The target is a Rap1a/Tai family immunity protein from Gammaproteobacteria, or possibly one domain of it. Its binding site combines helices and loops, with nonpolar side chains alongside acidic and basic ones. The binder is a nanobody, numbered sequentially along its chain rather than by an antibody convention. All structures and binding outcomes here are computed predictions, not assay results.

Target sequence: MKRINPYMLSIAMLLTFSFPSYADGNDLLDNCLAAEKFMDTQEMNNPFGIGVCFGMVQGVRNTMSILGKNKVVEACLPKNGITNGQATRIVVSYLKRNPAILHYDEVLLTMAAFGEAYPCK

Starting nanobody: QVQLQESGGGLVQPGGSLRLSCAASGDTSSVVAMGWYRQAPGHQRELVAVKLKGGFPLYTESVKGRFTISRDNARKMVYLQMNSLKPEDTAVYYCNAQISEEIGGEWEAYTYWGQGTQVTVSS

Here is the predicted structure of the unmutated complex.
Amino acid sequence: MKRINPYMLSIAMLLTFSFPSYADGNDLLDNCLAAEKFMDTQEMNNPFGIGVCFGMVQGVRNTMSILGKNKVVEACLPKNGITNGQATRIVVSYLKRNPAILHYDEVLLTMAAFGEAYPCK
Amino acid sequence: QVQLQESGGGLVQPGGSLRLSCAASGDTSSVVAMGWYRQAPGHQRELVAVKLKGGFPLYTESVKGRFTISRDNARKMVYLQMNSLKPEDTAVYYCNAQISEEIGGEWEAYTYWGQGTQVTVSS
């Protein structure tokens, strides 16, 4: 008899939390502020939002790295990568400094944050 | 304060090209996005293209692959290259700047518009 692999169930559950619905920079800021507070204090006031933030910054970074040869992506991320924690702090700082554009899509703003932090020459 | 001046509009045939220019003057150090909007008679003003500080351009669906936004930060210019123009692209095109400034410990948002330049695509 074949048994269901418990790691397959866990992996599927993690994948269902990796990609939030379309949201703007206000939603991204709320989630990533919760993630930053968790990193600083271990306080989990919004565990779902924390997970959404980490998934967003990891997913966007990985996609930009995969697609980075074509002129659409103008960021030169460090060769050894950055942590989700560092990525979260970069995004929070960018969003706090740029209230005029918070109504734009969260993926666009996450990419813009990394492009500002790591410009290509 | 930021002042914006568009140029480069005109009359072209379908399939033709135009390049719009927007010159920014004043204190541009706090500009966080620049873009182009358009308004046809009887319609609301709509986004055409925008480029965020540090980011990549975003286009409305109807112009993807035909229009290209670019910035020259040294010359304080933003451009819209419009190729394969269609009659439905006929509109007044406005340059737009979004400003974020820290004043008294708070981040404030401001929006500035140019006067507009007419683009007419007609046989």
């Amino acid at each position: 008899m074949k048994r269901i692999n418990p790691y397959m169930l866990s992996i599927a559950m993690l994948l269902t939390f990796s990609f939030p619905s379309y949201a703007d920079g206000n939603d991204l800021l709320d989630n990533c502020l919760a993630a930053e507070k968790f990193m600083d204090t271990q306080e989990m006031n919004n565990p779902f939002g924390i997970g959404v933030c980490f998934g967003m910054v990891q997913g966007v970074r990985n996609t930009m790295s995969i697609l980075g040869k074509n002129k659409v992506v103008e960021a030169c991320l460090p060769k050894n990568g950055i942590t989700n924690g560092q990525a979260t702090r970069i995004v929070v700082s960018y969003l706090k400094r740029n209230p005029a554009i918070l109504h734009y899509d969260e993926v666009l703003l996450t990419m813009a944050a990394f492009g500002e932090a790591y410009p290509c020459k | 304060q930021v002042q914006l001046q568009e140029s480069g509009g005109g009359l072209v045939q379908p399939g033709g090209s135009l390049r719009l220019s927007c010159a920014a003057s004043g204190d541009t150090s706090s500009v966080v996005a620049m873009g182009w909007y358009r308004q046809a008679p009887g319609h609301q003003r709509e986004l055409v293209a925008v480029k965020l500080k540090g980011g990549f351009p975003l286009y409305t669906e109807s112009v993807k692959g035909r229009f290209t936004i670019s910035r020259d930060n040294a010359r304080k210019m933003v451009y819209l290259q419009m190729n394969s123009l269609k009659p439905e692209d006929t509109a007044v095109y406005y340059c737009n700047a979004q400003i974020s400034e820290e004043i008294g410990g708070e981040w404030e948002a401001y929006t500035y518009w140019g006067q507009g330049t007419q683009v007419t695509v007609s046989s």

## Methionine at 100

The first mutant has methionine in place of Ser100, in the binder's CDR3 loop. The serine lies against target Asn98 and Pro99 and hydrogen-bonds to the backbone of target Ala100. The mutant is predicted to engage the target far less strongly than the starting design, which remains the current lead. No reliable bound arrangement emerges. Methionine lacks the hydroxyl and is probably too long for this spot.

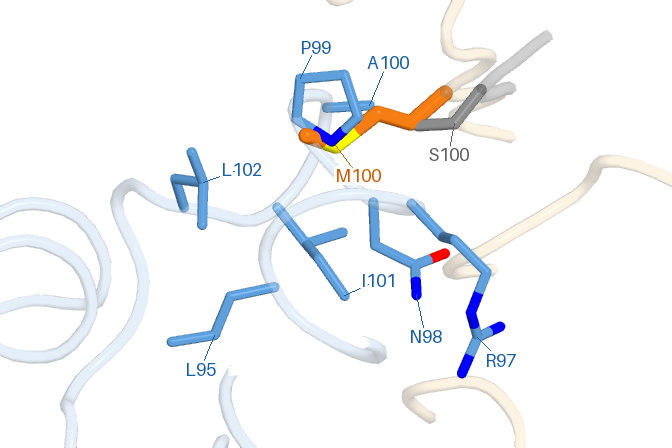
Methionine (orange) in place of Ser100 (gray), overlaid on the starting pose, with target residues including Asn98, Pro99 and Ala100 in blue. In every panel, a dashed line is a polar contact in that particular model; a bond that most other predictions lack is treated as absent in the text.

## Tryptophan at 56

Tryptophan replaces Phe56, a CDR2 residue touching target Val72, Leu108 and Met111. The substitution leaves predicted binding essentially where it was, and is not kept. The larger ring retains target Met111 and trades the other partners for Met64 and Val73, suggesting that this nonpolar patch accommodates either aromatic.

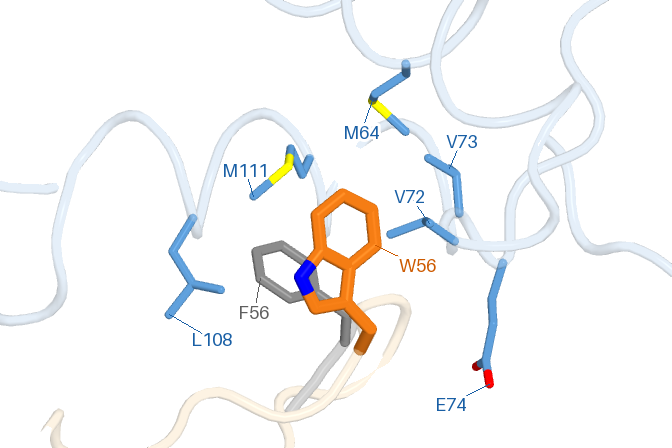
Tryptophan in place of Phe56, with target Met64, Val72, Val73, Leu108 and Met111.

## Lysine at 108

Lysine stands in place of CDR3 Glu108, which only grazes target Pro99. The computed result is a gain in affinity, and this mutant becomes the current lead. The lysine is equally peripheral. Elsewhere, binder Lys53 gains a hydrogen bond to target Asn98, binder Gln98 gains one to the backbone of target Ala100, and binder Phe56 leaves target Val72. The charge reversal may act indirectly, since the lysine's own contacts do not explain the gain.

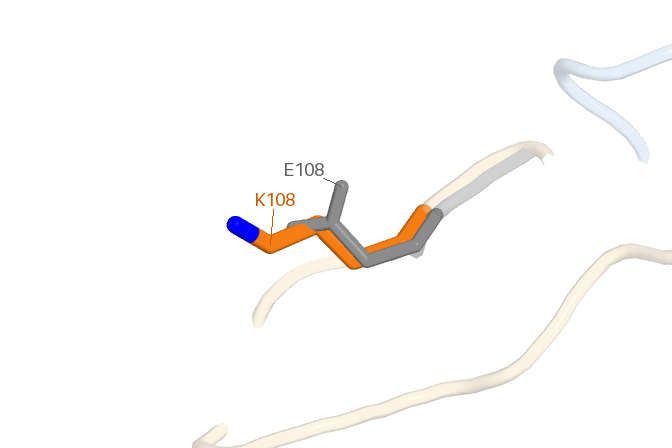
Lysine in place of Glu108, with no target residue near enough to draw.

## Leucine at 109

This mutant carries leucine in place of Ala109, whose methyl group in CDR3 rests on target Pro99 and Ala100. It is expected to bind far less strongly than the current lead. Its position on the target is unresolved, perhaps because a branched side chain cannot fit so close to the target loop.

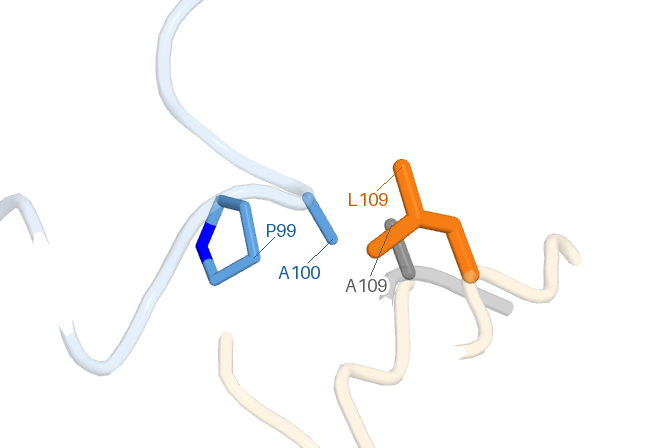
Leucine in place of Ala109, beside target Pro99 and Ala100.

## Alanine at 52

Alanine replaces CDR2 Leu52, which nestles among target Ile101, Tyr104, Leu108 and Ala112. The substitution pushes predicted binding sharply downward. No dependable complex is found, and trimming the side chain probably leaves a hydrophobic hollow unfilled.

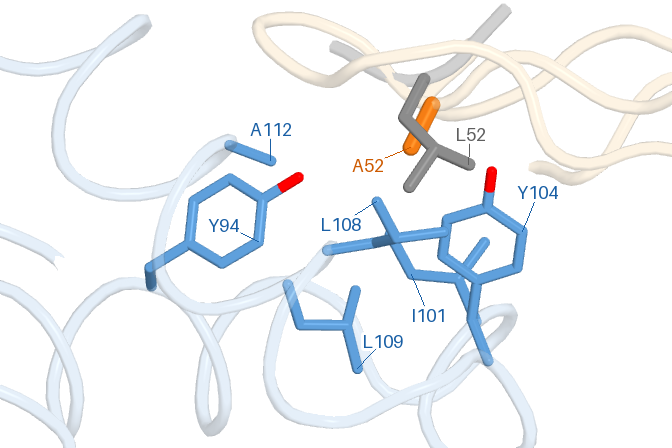
Alanine in place of Leu52, among target Ile101, Tyr104, Leu108 and Ala112.

## Glutamine at 55

Glutamine takes the place of Gly55, a CDR2 residue that just brushes target Glu74. The modelled result is no appreciable change in affinity, so glycine stays. Glutamine hydrogen-bonds to the backbone of target Met111 and touches target Ala112, while the binder's framework picks up target His103 and Tyr104. Losses may offset these additions: binder Val32 leaves target Asn98, and binder Lys53 gives up its backbone hydrogen bond with target Tyr94.

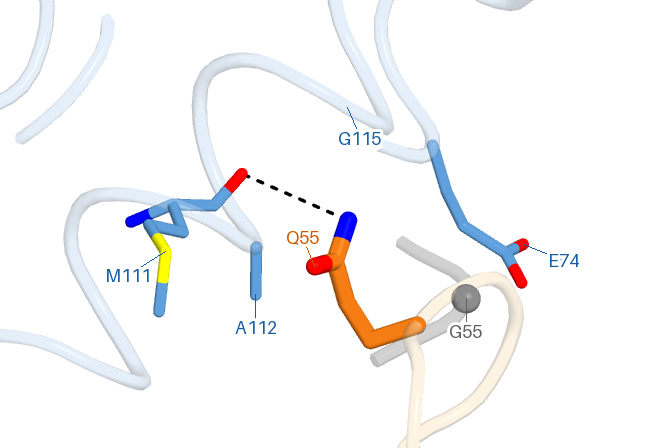
Glutamine in place of Gly55, with target Glu74, Met111, Ala112 and Gly115.

## Lysine at 52

Lysine in place of binder Leu52 alters the contact with target Ile101, Tyr104, Leu108 and Ala112. The mutant is predicted to hold the target much more weakly than the current lead. It has no well-defined docking, plausibly because burying a charge among these uncharged residues is costly.

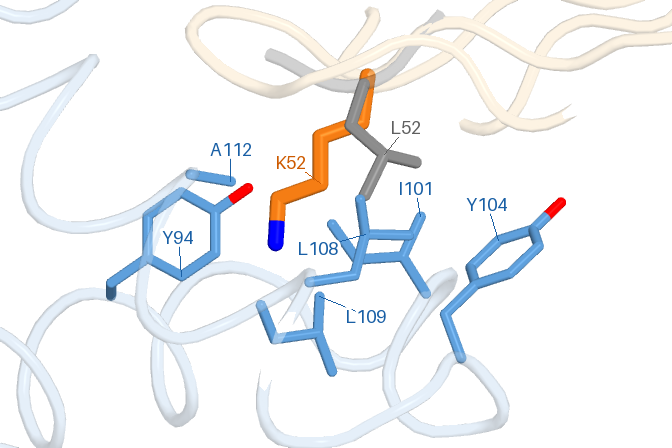
Lysine in place of Leu52, overlaid on the earlier pose near target Ile101, Tyr104 and Leu108.

## Glutamine at 107

Glutamine replaces CDR3 Trp107, which lies across target Lys96, Arg97 and Pro99. This drives computed binding steeply down. The binder can no longer be placed with confidence. A small polar amide probably cannot match the broad face that the indole offers to proline and to long basic side chains.

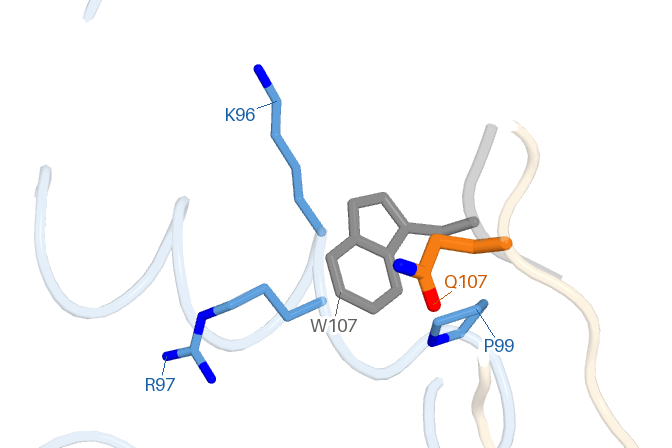
Glutamine in place of Trp107, beside target Lys96, Arg97 and Pro99.

## Tryptophan at 53

Tryptophan stands in place of CDR2 Lys53. On the target, the lysine makes a salt bridge with Glu116, a hydrogen bond with Asn98 and a backbone hydrogen bond with Tyr94, and sits near the like-charged Arg97. The prediction is a loss in affinity. Tryptophan merely skims target Tyr94 and Ala112, apparently too little to repay the lost polar interactions.

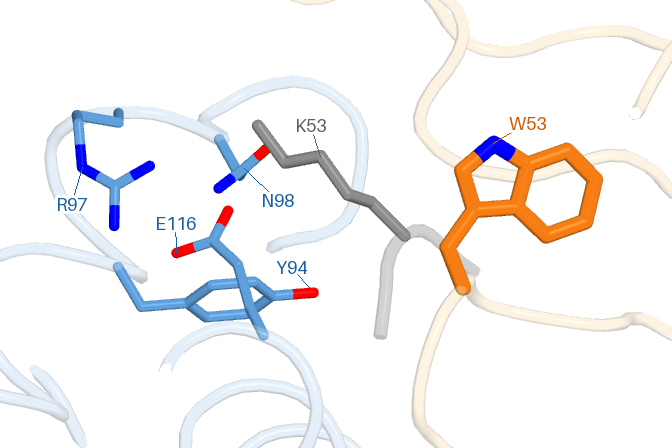
Tryptophan in place of Lys53, with target Tyr94, Arg97, Asn98 and Glu116.

## Phenylalanine at 52

Phenylalanine replaces binder Leu52 amid target Ile101, Tyr104, Leu108 and Ala112. As modelled, this mutant engages the target far less strongly than the current lead. No trustworthy binding geometry results. Hydrophobicity alone seems insufficient, as a rigid ring may not fit where branched leucine does.

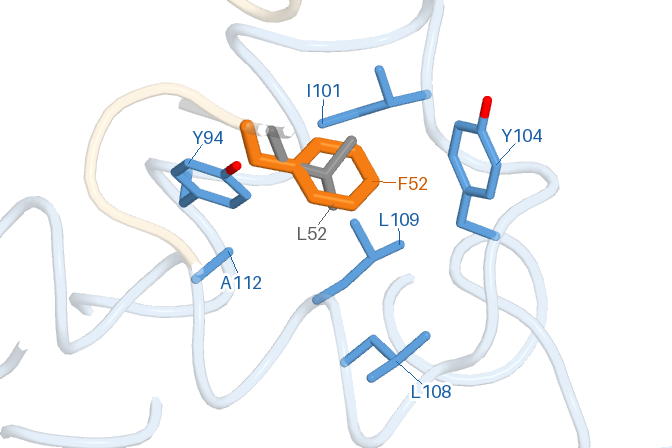
Phenylalanine in place of Leu52, among target Ile101, Tyr104, Leu108 and Ala112.

## Positions 53, 100 and 107

This mutant combines glutamate in place of Lys53, glutamine in place of Ser100 and valine in place of Trp107. Among their contacts, the originals respectively pair with target Glu116, bond to the backbone of target Ala100 and cover target Lys96, Arg97 and Pro99. Together the substitutions send predicted binding far lower, and no convincing complex forms. Charge repulsion, crowding and lost aromatic surface could all contribute, but their shares cannot be separated.

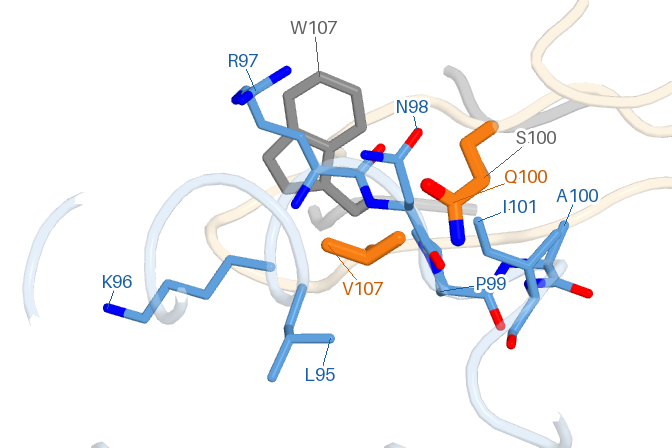
Glutamine in place of Ser100 and valine in place of Trp107, overlaid on the earlier pose along target Leu95 to Ile101.

## Arginine at 52

Arginine takes the place of binder Leu52, the partner of target Ile101, Tyr104, Leu108 and Ala112. The computed outcome is a large loss in affinity. The bound arrangement is uncertain, but a bulky charged group presumably suits this hollow as poorly as lysine does.

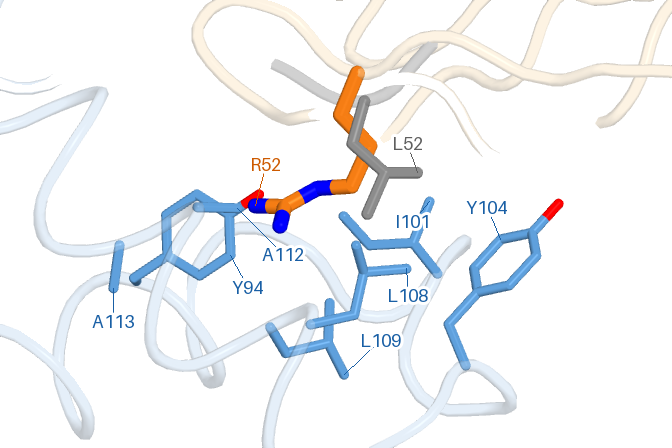
Arginine in place of Leu52, overlaid on the earlier pose near target Ile101, Tyr104, Leu108 and Ala112.

## Lysine at 55

Lysine replaces binder Gly55, which scarcely reaches target Glu74. The mutant is predicted to engage the target more strongly than the current lead, and succeeds it. Lysine settles against Glu74, while binder Val32 leaves target Asn98 and binder Lys53 loses its bond to target Tyr94 and its proximity to target Arg97. Since neutral glutamine brings no gain here, charge attraction is a plausible cause, although no salt bridge to Glu74 appears.

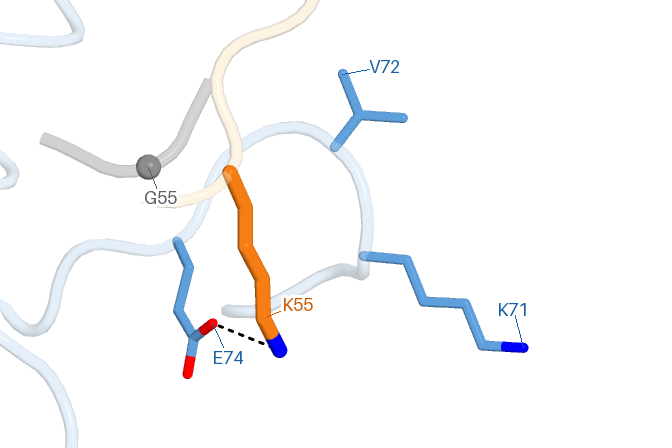
Lysine in place of Gly55, near target Lys71, Val72 and Glu74.

## Arginine at 109

Arginine stands in place of binder Ala109, against target Pro99 and Ala100. The substitution pulls expected binding down heavily. No settled complex is obtained, which, with the leucine result, suggests room for only a small side chain.

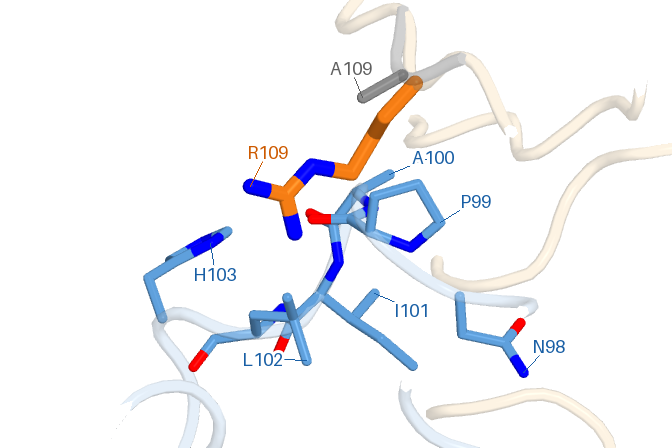
Arginine in place of Ala109, overlaid on the earlier pose along target Asn98 to His103.

## Positions 54, 98 and 99

Threonine replaces Gly54 in CDR2, while aspartate replaces Gln98 and valine replaces Ile99 in CDR3. The glycine has no persistent target contact, the glutamine rests on target Ile101, and the isoleucine grazes target Ala100. The prediction is a gain in affinity, and all three pass into the current lead.

Thr54 meets target Glu74 and Ala112. Asp98 touches target Ala100 and Ile101 and hydrogen-bonds to target Tyr104, while Val99 stays marginal. Binder Lys55 and Phe56 gain backbone hydrogen bonds with target Glu74, though Phe56 leaves target Met111 and Ala112. The benefit could come from either loop or both.

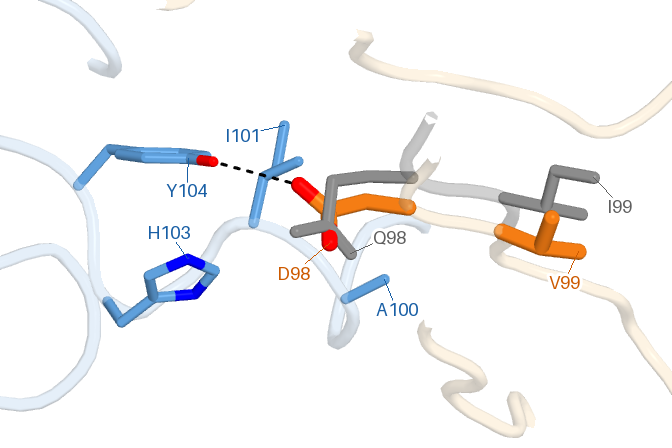
Aspartate in place of Gln98 and valine in place of Ile99, with target Ala100, Ile101, His103 and Tyr104.

## Threonine at 57

Threonine takes the place of CDR2 Pro57, which makes no lasting contact with the target. This mutant is modelled as binding more strongly than the current lead, and is carried forward. The threonine only brushes target Leu108, but its neighbours shift. Thr54 trades target Glu74 for Glu116, Phe56 regains target Met111 and Ala112, Leu52 leaves target Ile101, and Lys55 loses its backbone bond to target Glu74. Removing proline's constraint may let the loop seat more comfortably.

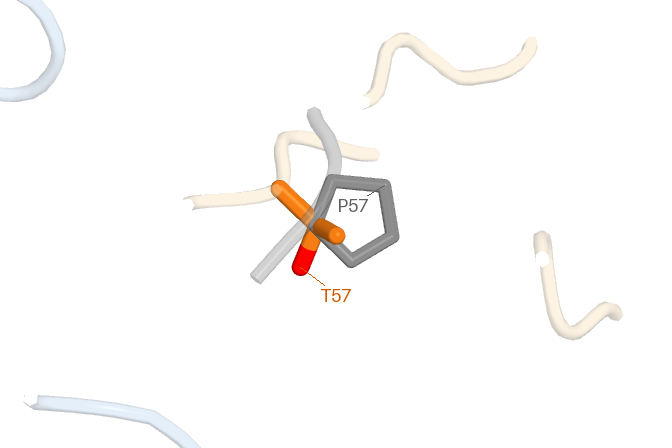
Threonine in place of Pro57, with no target residue close enough to show.

## Proline at 54

Proline replaces binder Thr54, which lies against target Ala112 and Glu116. The computed result is a large loss in affinity, so threonine stays. Proline keeps those partners and adds target Gly115, while binder Phe56 loses target Val73. The contacts hardly explain so large a drop; proline may strain the loop's backbone.

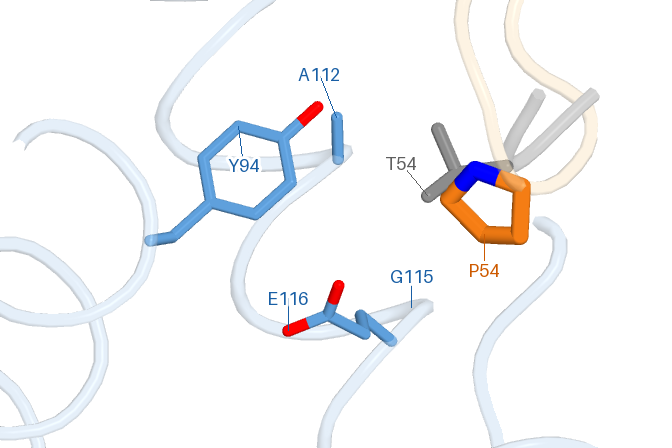
Proline in place of Thr54, with target Tyr94, Ala112, Gly115 and Glu116.

## What the target favors

The best design overall carries Thr54, Lys55, Thr57, Asp98, Val99 and Lys108. It is predicted to bind far better than the starting nanobody, and its interface is modelled with confidence.

Final nanobody: QVQLQESGGGLVQPGGSLRLSCAASGDTSSVVAMGWYRQAPGHQRELVAVKLKTKFTLYTESVKGRFTISRDNARKMVYLQMNSLKPEDTAVYYCNADVSEEIGGEWKAYTYWGQGTQVTVSS

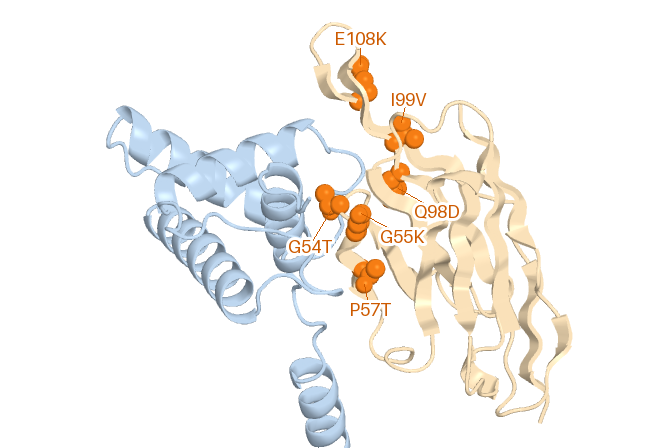
The whole final complex, with the target pale blue, the binder pale orange and side chains that differ from the start as orange spheres.

In CDR3, the predictions favor a close fit around target Pro99: a small hydrogen-bonding serine at binder position 100, a compact alanine at 109 and a broad tryptophan at 107. Lysine is preferred to glutamate at the peripheral position 108. Target Tyr104 is held by framework Tyr37, Leu47, nearby Val50 of CDR2 and binder Asp98, whose benefit is seen only together with Thr54 and Val99.

In CDR2, they favor leucine at 52, which joins binder Leu58 on target Leu108, and an aromatic ring at 56 against the target's methionines. Lysine suits position 55, beside target Glu74, and threonine is preferred to proline at both 54 and 57. Lysine also outperforms tryptophan at 53, although it is not among the final design's main contacts.

The predictions argue against shrinking, enlarging or charging binder Leu52, adding bulk at 100 or 109, and removing the ring at 107.